# Fitting a nanobody to arsenate reductase

The target is a bacterial arsenate reductase, or possibly one domain of it. The binding site combines a helical surface, bearing both charged and nonpolar side chains, with a neighbouring lysine-rich loop.

Target sequence: MYTIYGIKNCSTMKKAFTWLESEGLAYTFVDYAKQKPSLEDLQRWQAGFGELPVNKAGTTFRKFKEAYEAASAEEQAQLLIANPSALKRPILEGPGLLLKSFKAEEWAHHLIKS

Starting nanobody: QVQLVESGGGLVQPGGSLRLSCVDSRSNFSKTLKNWYRQAPGKERELVAALFTNGRAVYADSVKGRFTISRDNAKNTVYLQMRDLKPEDTAVYYCNLVPPSSSVQDPWGQGTQVTVSS

The two are predicted to dock like this:
């Protein structure tokens, strides 16, 4: 069972959903627009990725960039909970697995191993 | 059932001051990230100030040195003290409080209008 996080109406998310379904992989979707991540989610992702999964190139991040850059790591997580569309998407989580951004070759390597 | 009530807005001349208030009756008020956002006509809502749970504050560059966010936990109230107001500060101001374990989007309040004009 995999969990995929993101925003439903995003072309990258649609590609990820289509790929998971075409490979017959079961998943649960958590929509940032309906359910904010918790501090525990952000801490888990920071530990697994080695950094908070923030999309610094996006327009959402620019709206609080100065506040984010002045903040400590825990404060940065609080800002991301308040502004979840600045998080990278998708985030895919499963047993022994944590991936960010949809890359079909990378996801196939980790999920479709023979 | 979360109701955020913003108040303290009004019409003010450039260089003037206003203190905005936001009352939230939730029992976990002291443990929330406290934010002030603003939205000018035709623009997207932007973060103005944030007050972290450890009491530290950060600000947008456009308001640094002029605005101060603060709180009174006994009154479940967040404040935004605005000084040296400029016409570009004209907007509807919203408060937003975010608990660390939140799973559901909180509704926005009605906001409070701040108008800075000569």
């Amino acid at each position: 069972m995999y969990t995929i996080y993101g925003i439903k109406n995003c072309s990258t998310m649609k590609k990820a959903f289509t790929w998971l379904e075409s490979e017959g992989l079961a998943y649960t979707f958590v929509d940032y627009a309906k359910q904010k991540p918790s501090l525990e989610d952000l801490q888990r992702w920071q530990a697994g990725f080695g950094e908070l999964p923030v999309n610094k190139a996006g327009t959402t991040f620019r709206k609080f960039k100065e506040a984010y850059e002045a903040a400590s790591a825990e404060e940065q997580a609080q800002l991301l909970i308040a502004n979840p569309s600045a998080l990278k998407r998708p985030i895919l989580e499963g047993p022994g697995l944590l991936l960010k951004s949809f890359k079909a070759e990378e996801w196939a390597h980790h999920l479709i191993k023979s | 059932q979360v109701q955020l009530v913003e108040s303290g807005g009004g019409l003010v001349q450039p260089g003037g001051s206003l203190r905005l208030s936001c009352v939230d009756s939730r029992s976990n008020f002291s443990k929330t990230l406290k934010n002030w956002y603003r939205q000018a006509p035709g623009k997207e809502r932007e973060l103005v100030a944030a007050l972290f749970t450890n009491g530290r504050a950060v600000y947008a560059d456009s308001v640094k040195g002029r605005f101060t966010i603060s709180r009174d936990n006994a009154k479940n109230t967040v404040y935004l003290q605005m000084r040296d107001l400029k016409p570009e500060d004209t907007a509807v101001y919203y408060c937003n409080l975010v608990p660390p374990s939140s799973s559901v989007q909180d509704p926005w309040g009605q906001g409070t209008q701040v108008t800075v004009s000569s």

Nothing here is measured: every structure and outcome is a prediction. Residues are numbered sequentially along each chain, without antibody numbering conventions.

At the start, the binder's L33 (CDR1) and F52 (CDR2) rest on target Q78 and L79, and its R56 pairs with target E75. CDR3 reaches the loop around target K36, while the framework meets target K63, F64, E66 and N83. Each mutant alters the binder and is compared with the incumbent, the best design so far.

## N54R, S103T and V104E

Versus the starting design, this mutant is predicted to bind better, and it becomes the incumbent. In CDR2, N54 hydrogen-bonds to target E75, whereas the longer, positive R54 forms a salt bridge with E74. Positions 103 and 104 only graze the target loop before and after, though binder D106 gains a salt bridge with target K36. Binder T53 also engages target Q78 more closely, while P100 loses target L39. The new charge pairs may explain the gain, but no substitution is isolated.

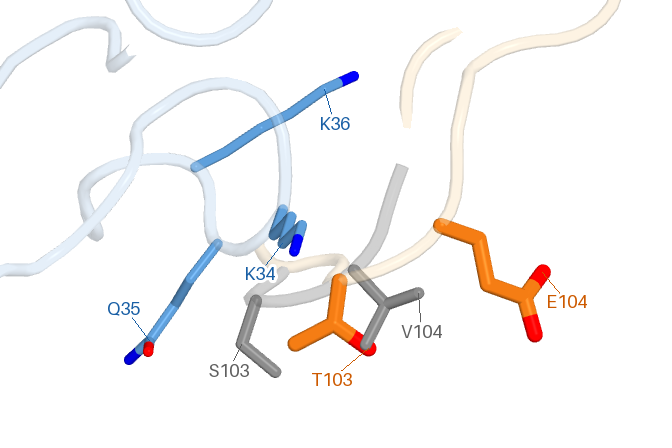
S103T and V104E beside target K34, Q35 and K36, with old side chains gray, new ones orange and target residues blue. The close-ups each come from a single predicted structure, whose polar contacts are dashed; the text counts only contacts that most of the models share.

## L33Y and S102R

Computationally, the binder carrying L33Y and S102R binds far less favorably than the incumbent, and no reliable pose emerges. L33 lies against target Q78 and L79, where tyrosine may be too bulky. S102, in CDR3, only brushes target K36, which could repel an arginine. Both substitutions are dropped.

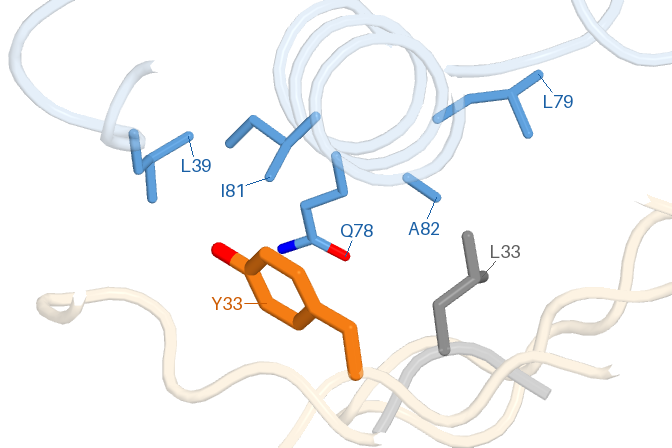
L33Y near target L39, Q78, L79, I81 and A82.

## V58L and Q105V

The pair V58L and Q105V outperforms the incumbent in the predictions and replaces it. In CDR2, V58 covers target A67 and A70, and leucine extends to A71 as well. Alanines leave a shallow nonpolar surface that a longer side chain can plausibly fill. In CDR3, Q105V trades a hydrogen bond to the backbone of target A33 for packing against K34. Either change could supply the gain.

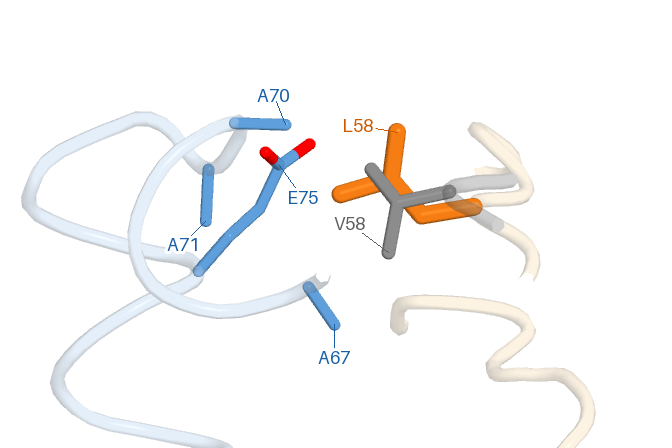
V58L with target A67, A70, A71 and E75.

## L33F, R56S and V105G

Upon these substitutions, the complex is predicted to form far less readily, and its geometry is uncertain. Phenylalanine enlarges the side chain facing target Q78 and L79. Serine cannot reproduce R56's salt bridge with target E75 and is probably too short for its hydrogen bond to the A70 backbone. Glycine removes the side chain resting on target K34. The incumbent stays.

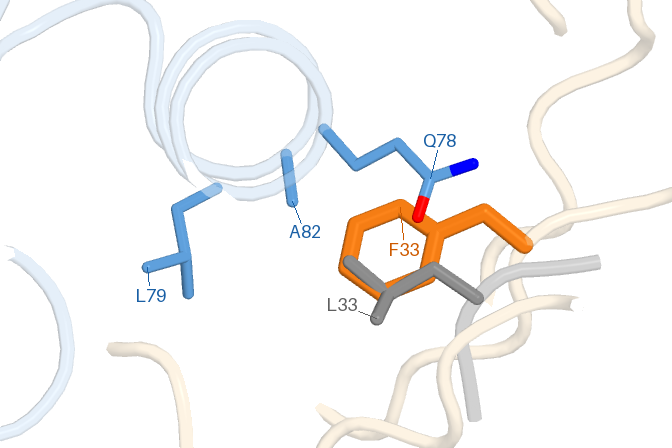
L33F near target Q78, L79 and A82.

## F52L and L58V

This mutant is expected to engage the target far more weakly than the incumbent and is set aside. F52 spreads its ring across target E75, Q78 and L79, a surface leucine may cover poorly. The model cannot place the mutant with confidence, but valine at 58 is compatible with earlier incumbents, so suspicion falls mainly on F52L.

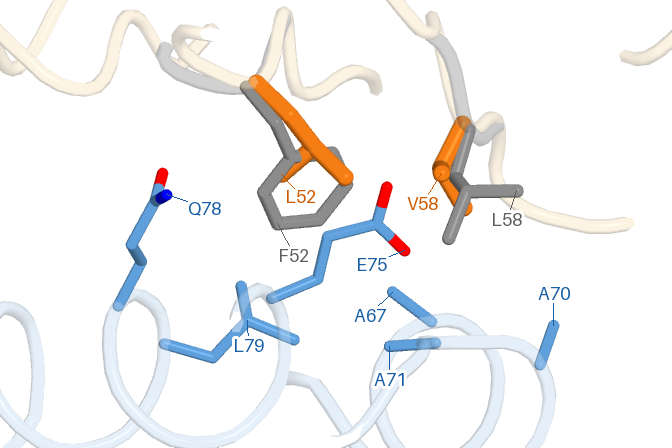
F52L and L58V, laid onto the incumbent's pose, with target A67, A70, A71, E75, Q78 and L79.

## R56L, L58M and E104Y

Versus the incumbent, this mutant is predicted to bind far worse, with no dependable pose. Leucine at 56 can neither pair with target E75 nor donate a side-chain hydrogen bond to A70. Methionine brings a more flexible chain to the target's alanine patch, and tyrosine removes a negative charge near target K36. Their separate effects are unknown, and none is kept.

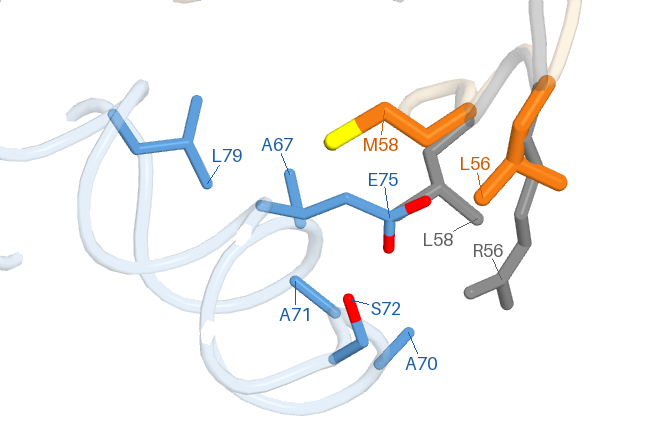
R56L and L58M, laid onto the incumbent's pose, with target A67, A70, A71, S72, E75 and L79.

## R54L

Computationally, the binder carrying R54L alone binds far less favorably than the incumbent, so arginine stays. R54 both packs against target E74 and forms a salt bridge with it, whereas leucine makes no lasting contact. Binder L33, V98 and T103 also lose some packing. Holding E74 therefore seems to help seat the wider interface.

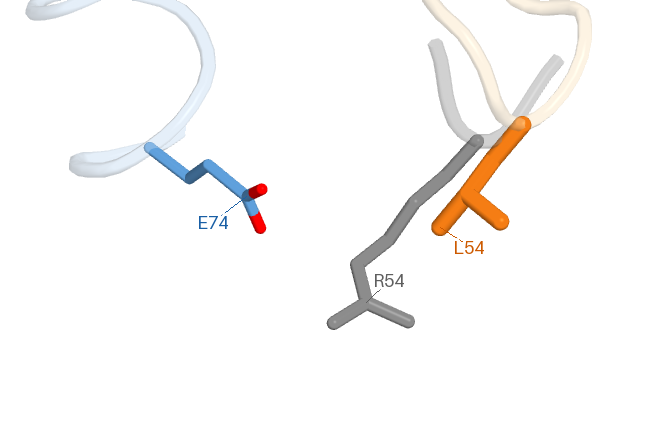
R54L beside target E74.

## S30G, R54D and V98I

This set falls far below the incumbent in the predictions and is discarded. Position 30, in CDR1, makes no steady contact as either residue. Aspartate at 54 loses target E74, whose charge would be expected to repel it. In CDR3, I98 keeps target I81 and A82 but gives up K36. The pose shifts, and binder F52 moves off target Q78 and L79 and onto A67. Given the R54L result, R54D is the likeliest cause.

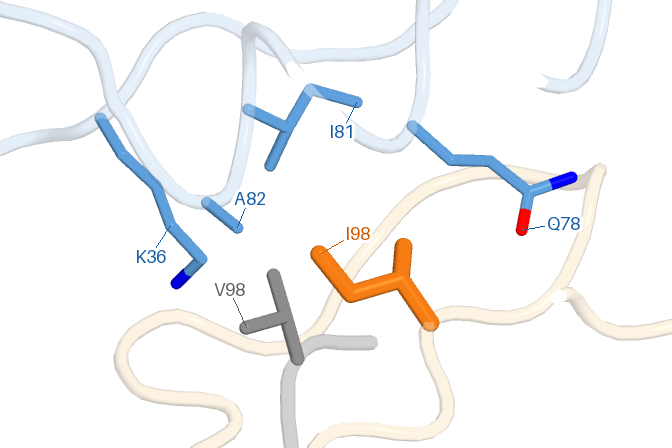
V98I with target K36, Q78, I81 and A82.

## L33K, P100E and D106E

Upon these substitutions, the modelled complex forms far less readily and has no trustworthy pose. Lysine puts a charge where L33 packs against target Q78 and L79. Glutamate frees a CDR3 backbone that, with P100, hydrogen-bonds to target L39. D106E keeps the charge that pairs with target K36 but lengthens its reach. Any could contribute, and the incumbent stands.

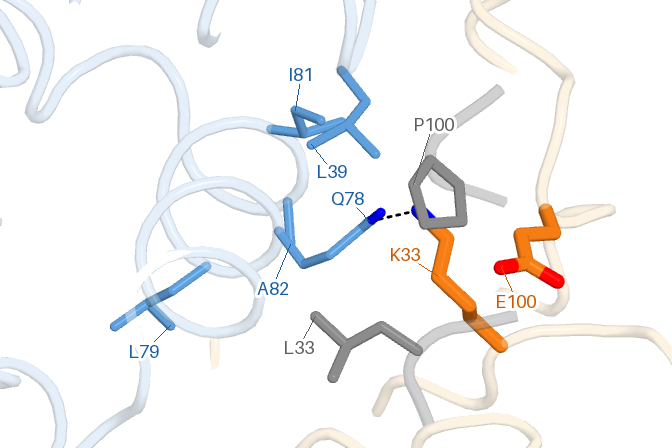
L33K and P100E near target L39, Q78, L79, I81 and A82.

## R56Y and T103S

This mutant is predicted to engage the target far more weakly than the incumbent and is not retained. It adopts a different pose, in which Y56 lies on target A67 and L79 instead of bonding to A70 and E75. T103 packs against target Q35, K36 and S38 and shares a backbone hydrogen bond with K36, but S103 has no stable contact. The new aromatic packing apparently cannot repay these losses.

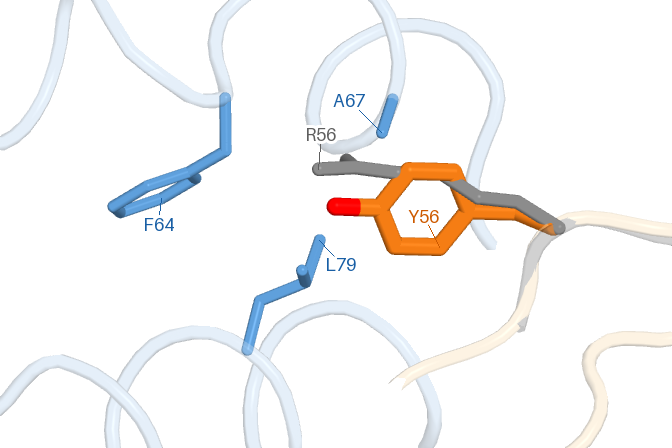
R56Y with target F64, A67 and L79, the old binder laid onto the new pose.

## T53I and R56Q

Versus the incumbent, this pair is predicted to bind far worse, without a convincing pose, and is dropped. T53, in CDR2, holds target Q78 through packing and through both backbone and side-chain hydrogen bonds. Isoleucine has a similar branched shape but no hydroxyl. Glutamine at 56 remains polar but lacks the charge that complements target E75.

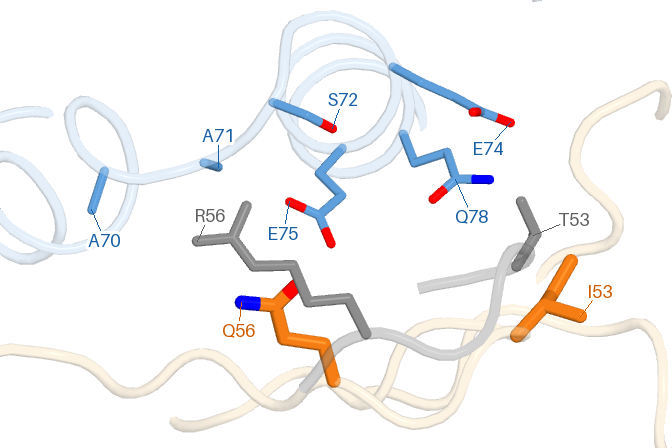
T53I and R56Q with target A70, A71, S72, E74, E75 and Q78.

## F52Y, R56N and L58G

Computationally, this mutant binds far less favorably than the incumbent, and its placement is unresolved. Tyrosine adds a hydroxyl to the ring on target E75, Q78 and L79. Asparagine is too short and neutral to stand in for R56, and glycine offers no side chain to the target's alanines. All are discarded, though F52Y cannot be judged separately.

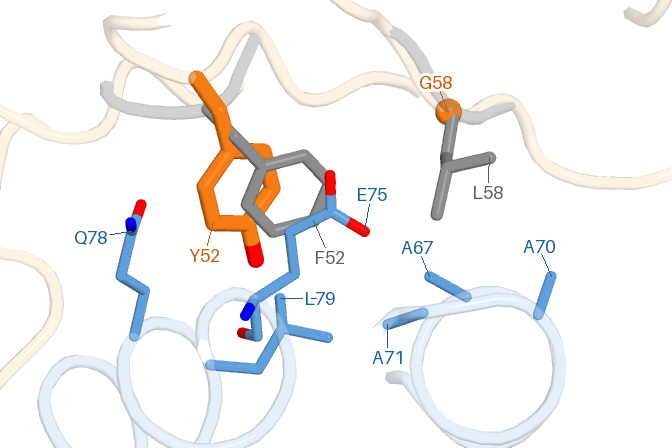
F52Y and L58G, laid onto the incumbent's pose, with target A67, A70, A71, E75, Q78 and L79.

## R56Y

On its own, R56Y greatly underperforms the incumbent in the predictions and yields no reliable pose. Losing this arginine is thus enough for a large setback, even with T103 intact. Its paired hold on target E75 and the A70 backbone probably anchors CDR2, which would fit every other replacement tried here. R56 stays.

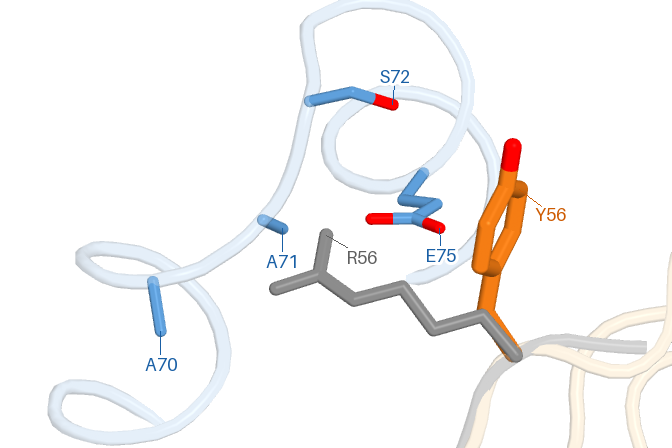
R56Y, laid onto the incumbent's pose, with target A70, A71, S72 and E75.

## P99V

Upon P99V, the complex is predicted to form more readily, and this mutant becomes the incumbent. Both proline and valine at this CDR3 position hydrogen-bond through their backbone to target K36. Binder L33 actually loses its packing on target L79, and V98 loses K36 and I81, so the contacts do not explain the gain. Removing proline's ring may let the loop settle with less strain.

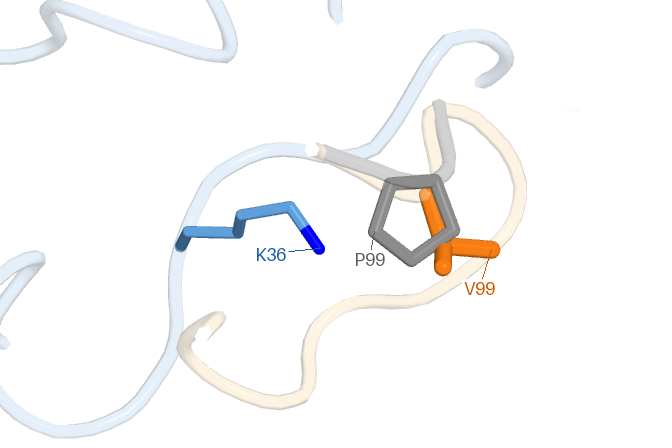
P99V beside target K36.

## F52L, L58D and T103S

This mutant is expected to engage the target far more weakly than the incumbent, which stays. The binder relocates: L52 lies on target M1, A26, Y27 and T28, D58 has no lasting partner, and S103 leaves target Q35 and K36 to graze N9. Removing the ring at 52 while presenting a charge to the target's alanines plausibly spoils the original fit.

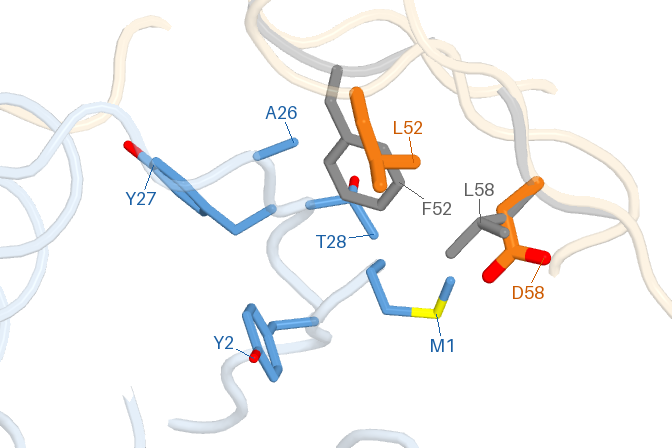
F52L and L58D with target M1, Y2, A26, Y27 and T28, the old binder laid onto the new pose.

## V98M and V105H

Versus the incumbent, this pair is predicted to bind far worse and is rejected. Locally it looks richer. V98 touches only target A82, while methionine adds K36, Q78 and I81. Histidine extends beyond V105's contact with target K34, hydrogen-bonding to the backbone of Y32, A33 and Q35. Elsewhere, however, binder L47 loses its backbone bond to target K63, and F52 and T53 loosen their hold on Q78. Bulk in CDR3 may lever these regions out of position.

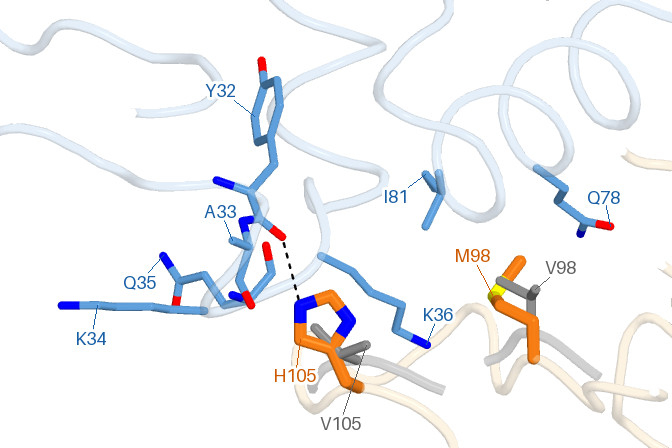
V98M and V105H with target Y32, A33, K34, Q35, K36, Q78 and I81.

## R54Y and L58W

Computationally, this mutant binds comparably to the incumbent and does not replace it. Y54 still packs against target E74, though without a salt bridge. W58 covers target E66 and A67 instead of A67, A70 and A71. Binder R56 loses its bond to target A70, while framework E44 gains a salt bridge with target R62. Unlike leucine or aspartate, tyrosine keeps touching E74, suggesting that contact matters more than charge, although the other changes may compensate.

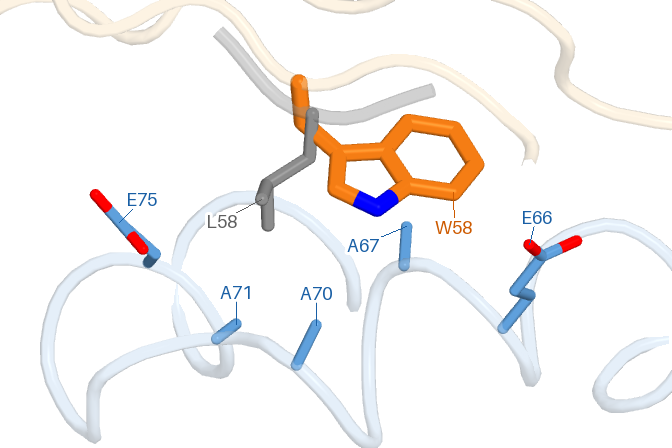
L58W with target E66, A67, A70, A71 and E75.

## A50W and E104D

This pair underperforms the incumbent in the predictions and is dropped. A50, in CDR2, has no steady contact, whereas tryptophan reaches target A67 and L79. D104 preserves E104's backbone hydrogen bond to target K36. Meanwhile, framework Y37, L47 and D61 lose hydrogen bonds to target N83, K63 and E66, respectively. The large ring may prop the surfaces apart.

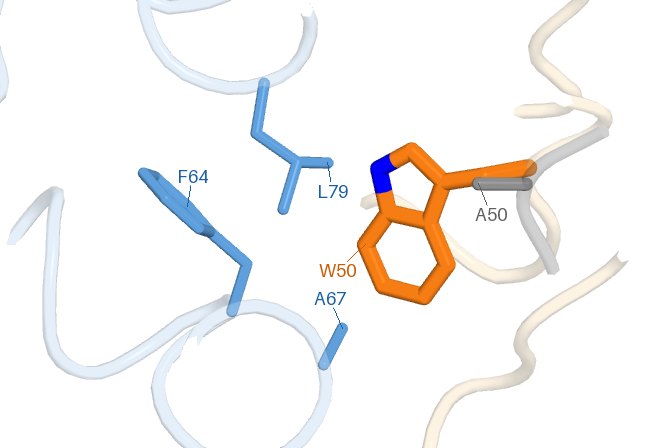
A50W with target F64, A67 and L79.

## T53R, V98E and D106E

Upon these substitutions, the complex is predicted to form far less readily, with no credible pose. Arginine replaces the compact threonine fitted to target Q78, E98 brings charge to the nonpolar target A82, and E106 lengthens the partner of target K36. The causes cannot be separated, and the incumbent stays.

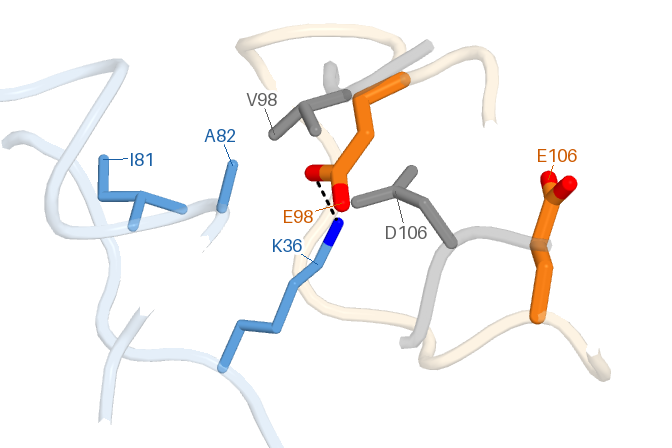
V98E and D106E with target K36, I81 and A82.

## The resulting design

The best design carries N54R, V58L, P99V, S103T, V104E and Q105V. It is predicted to bind far better than the start, through a confidently modelled interface.

Final nanobody: QVQLVESGGGLVQPGGSLRLSCVDSRSNFSKTLKNWYRQAPGKERELVAALFTRGRALYADSVKGRFTISRDNAKNTVYLQMRDLKPEDTAVYYCNLVVPSSTEVDPWGQGTQVTVSS

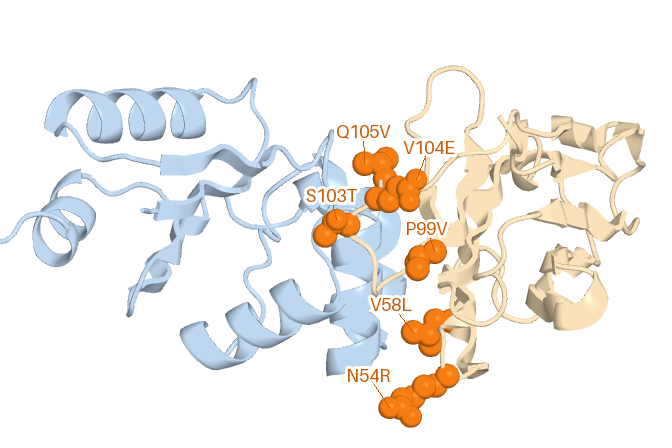
The final complex, with the target pale blue, the binder pale orange and side chains differing from the start as orange spheres.

## What this target wants

The predictions favor a CDR2 closely matched to the target's helical surface. The clearest preferences are arginine at binder position 56, for target E75 and the A70 backbone, and a side chain at 54 that reaches target E74. Arginine serves there, and tyrosine may also do. Around target Q78, the favored binder has leucine at 33, phenylalanine at 52 and a small hydrogen-bonding threonine at 53, although these are never varied alone. Position 58 appears to need a nonpolar side chain, such as leucine, for the target's alanines.

In CDR3, the predictions favor valine over proline at 99. The best design holds target K36 through backbone hydrogen bonds and a salt bridge from D106, with compact valines at 98 and 105 resting on target A82 and K34.

The predictions argue against replacing R56 or losing contact with target E74 and, more tentatively, against charges on nonpolar patches or extra bulk at binder positions 33, 50, 98 and 105. Added local contacts seem a poor bargain when they cost the framework its hydrogen bonds to target K63, E66 and N83.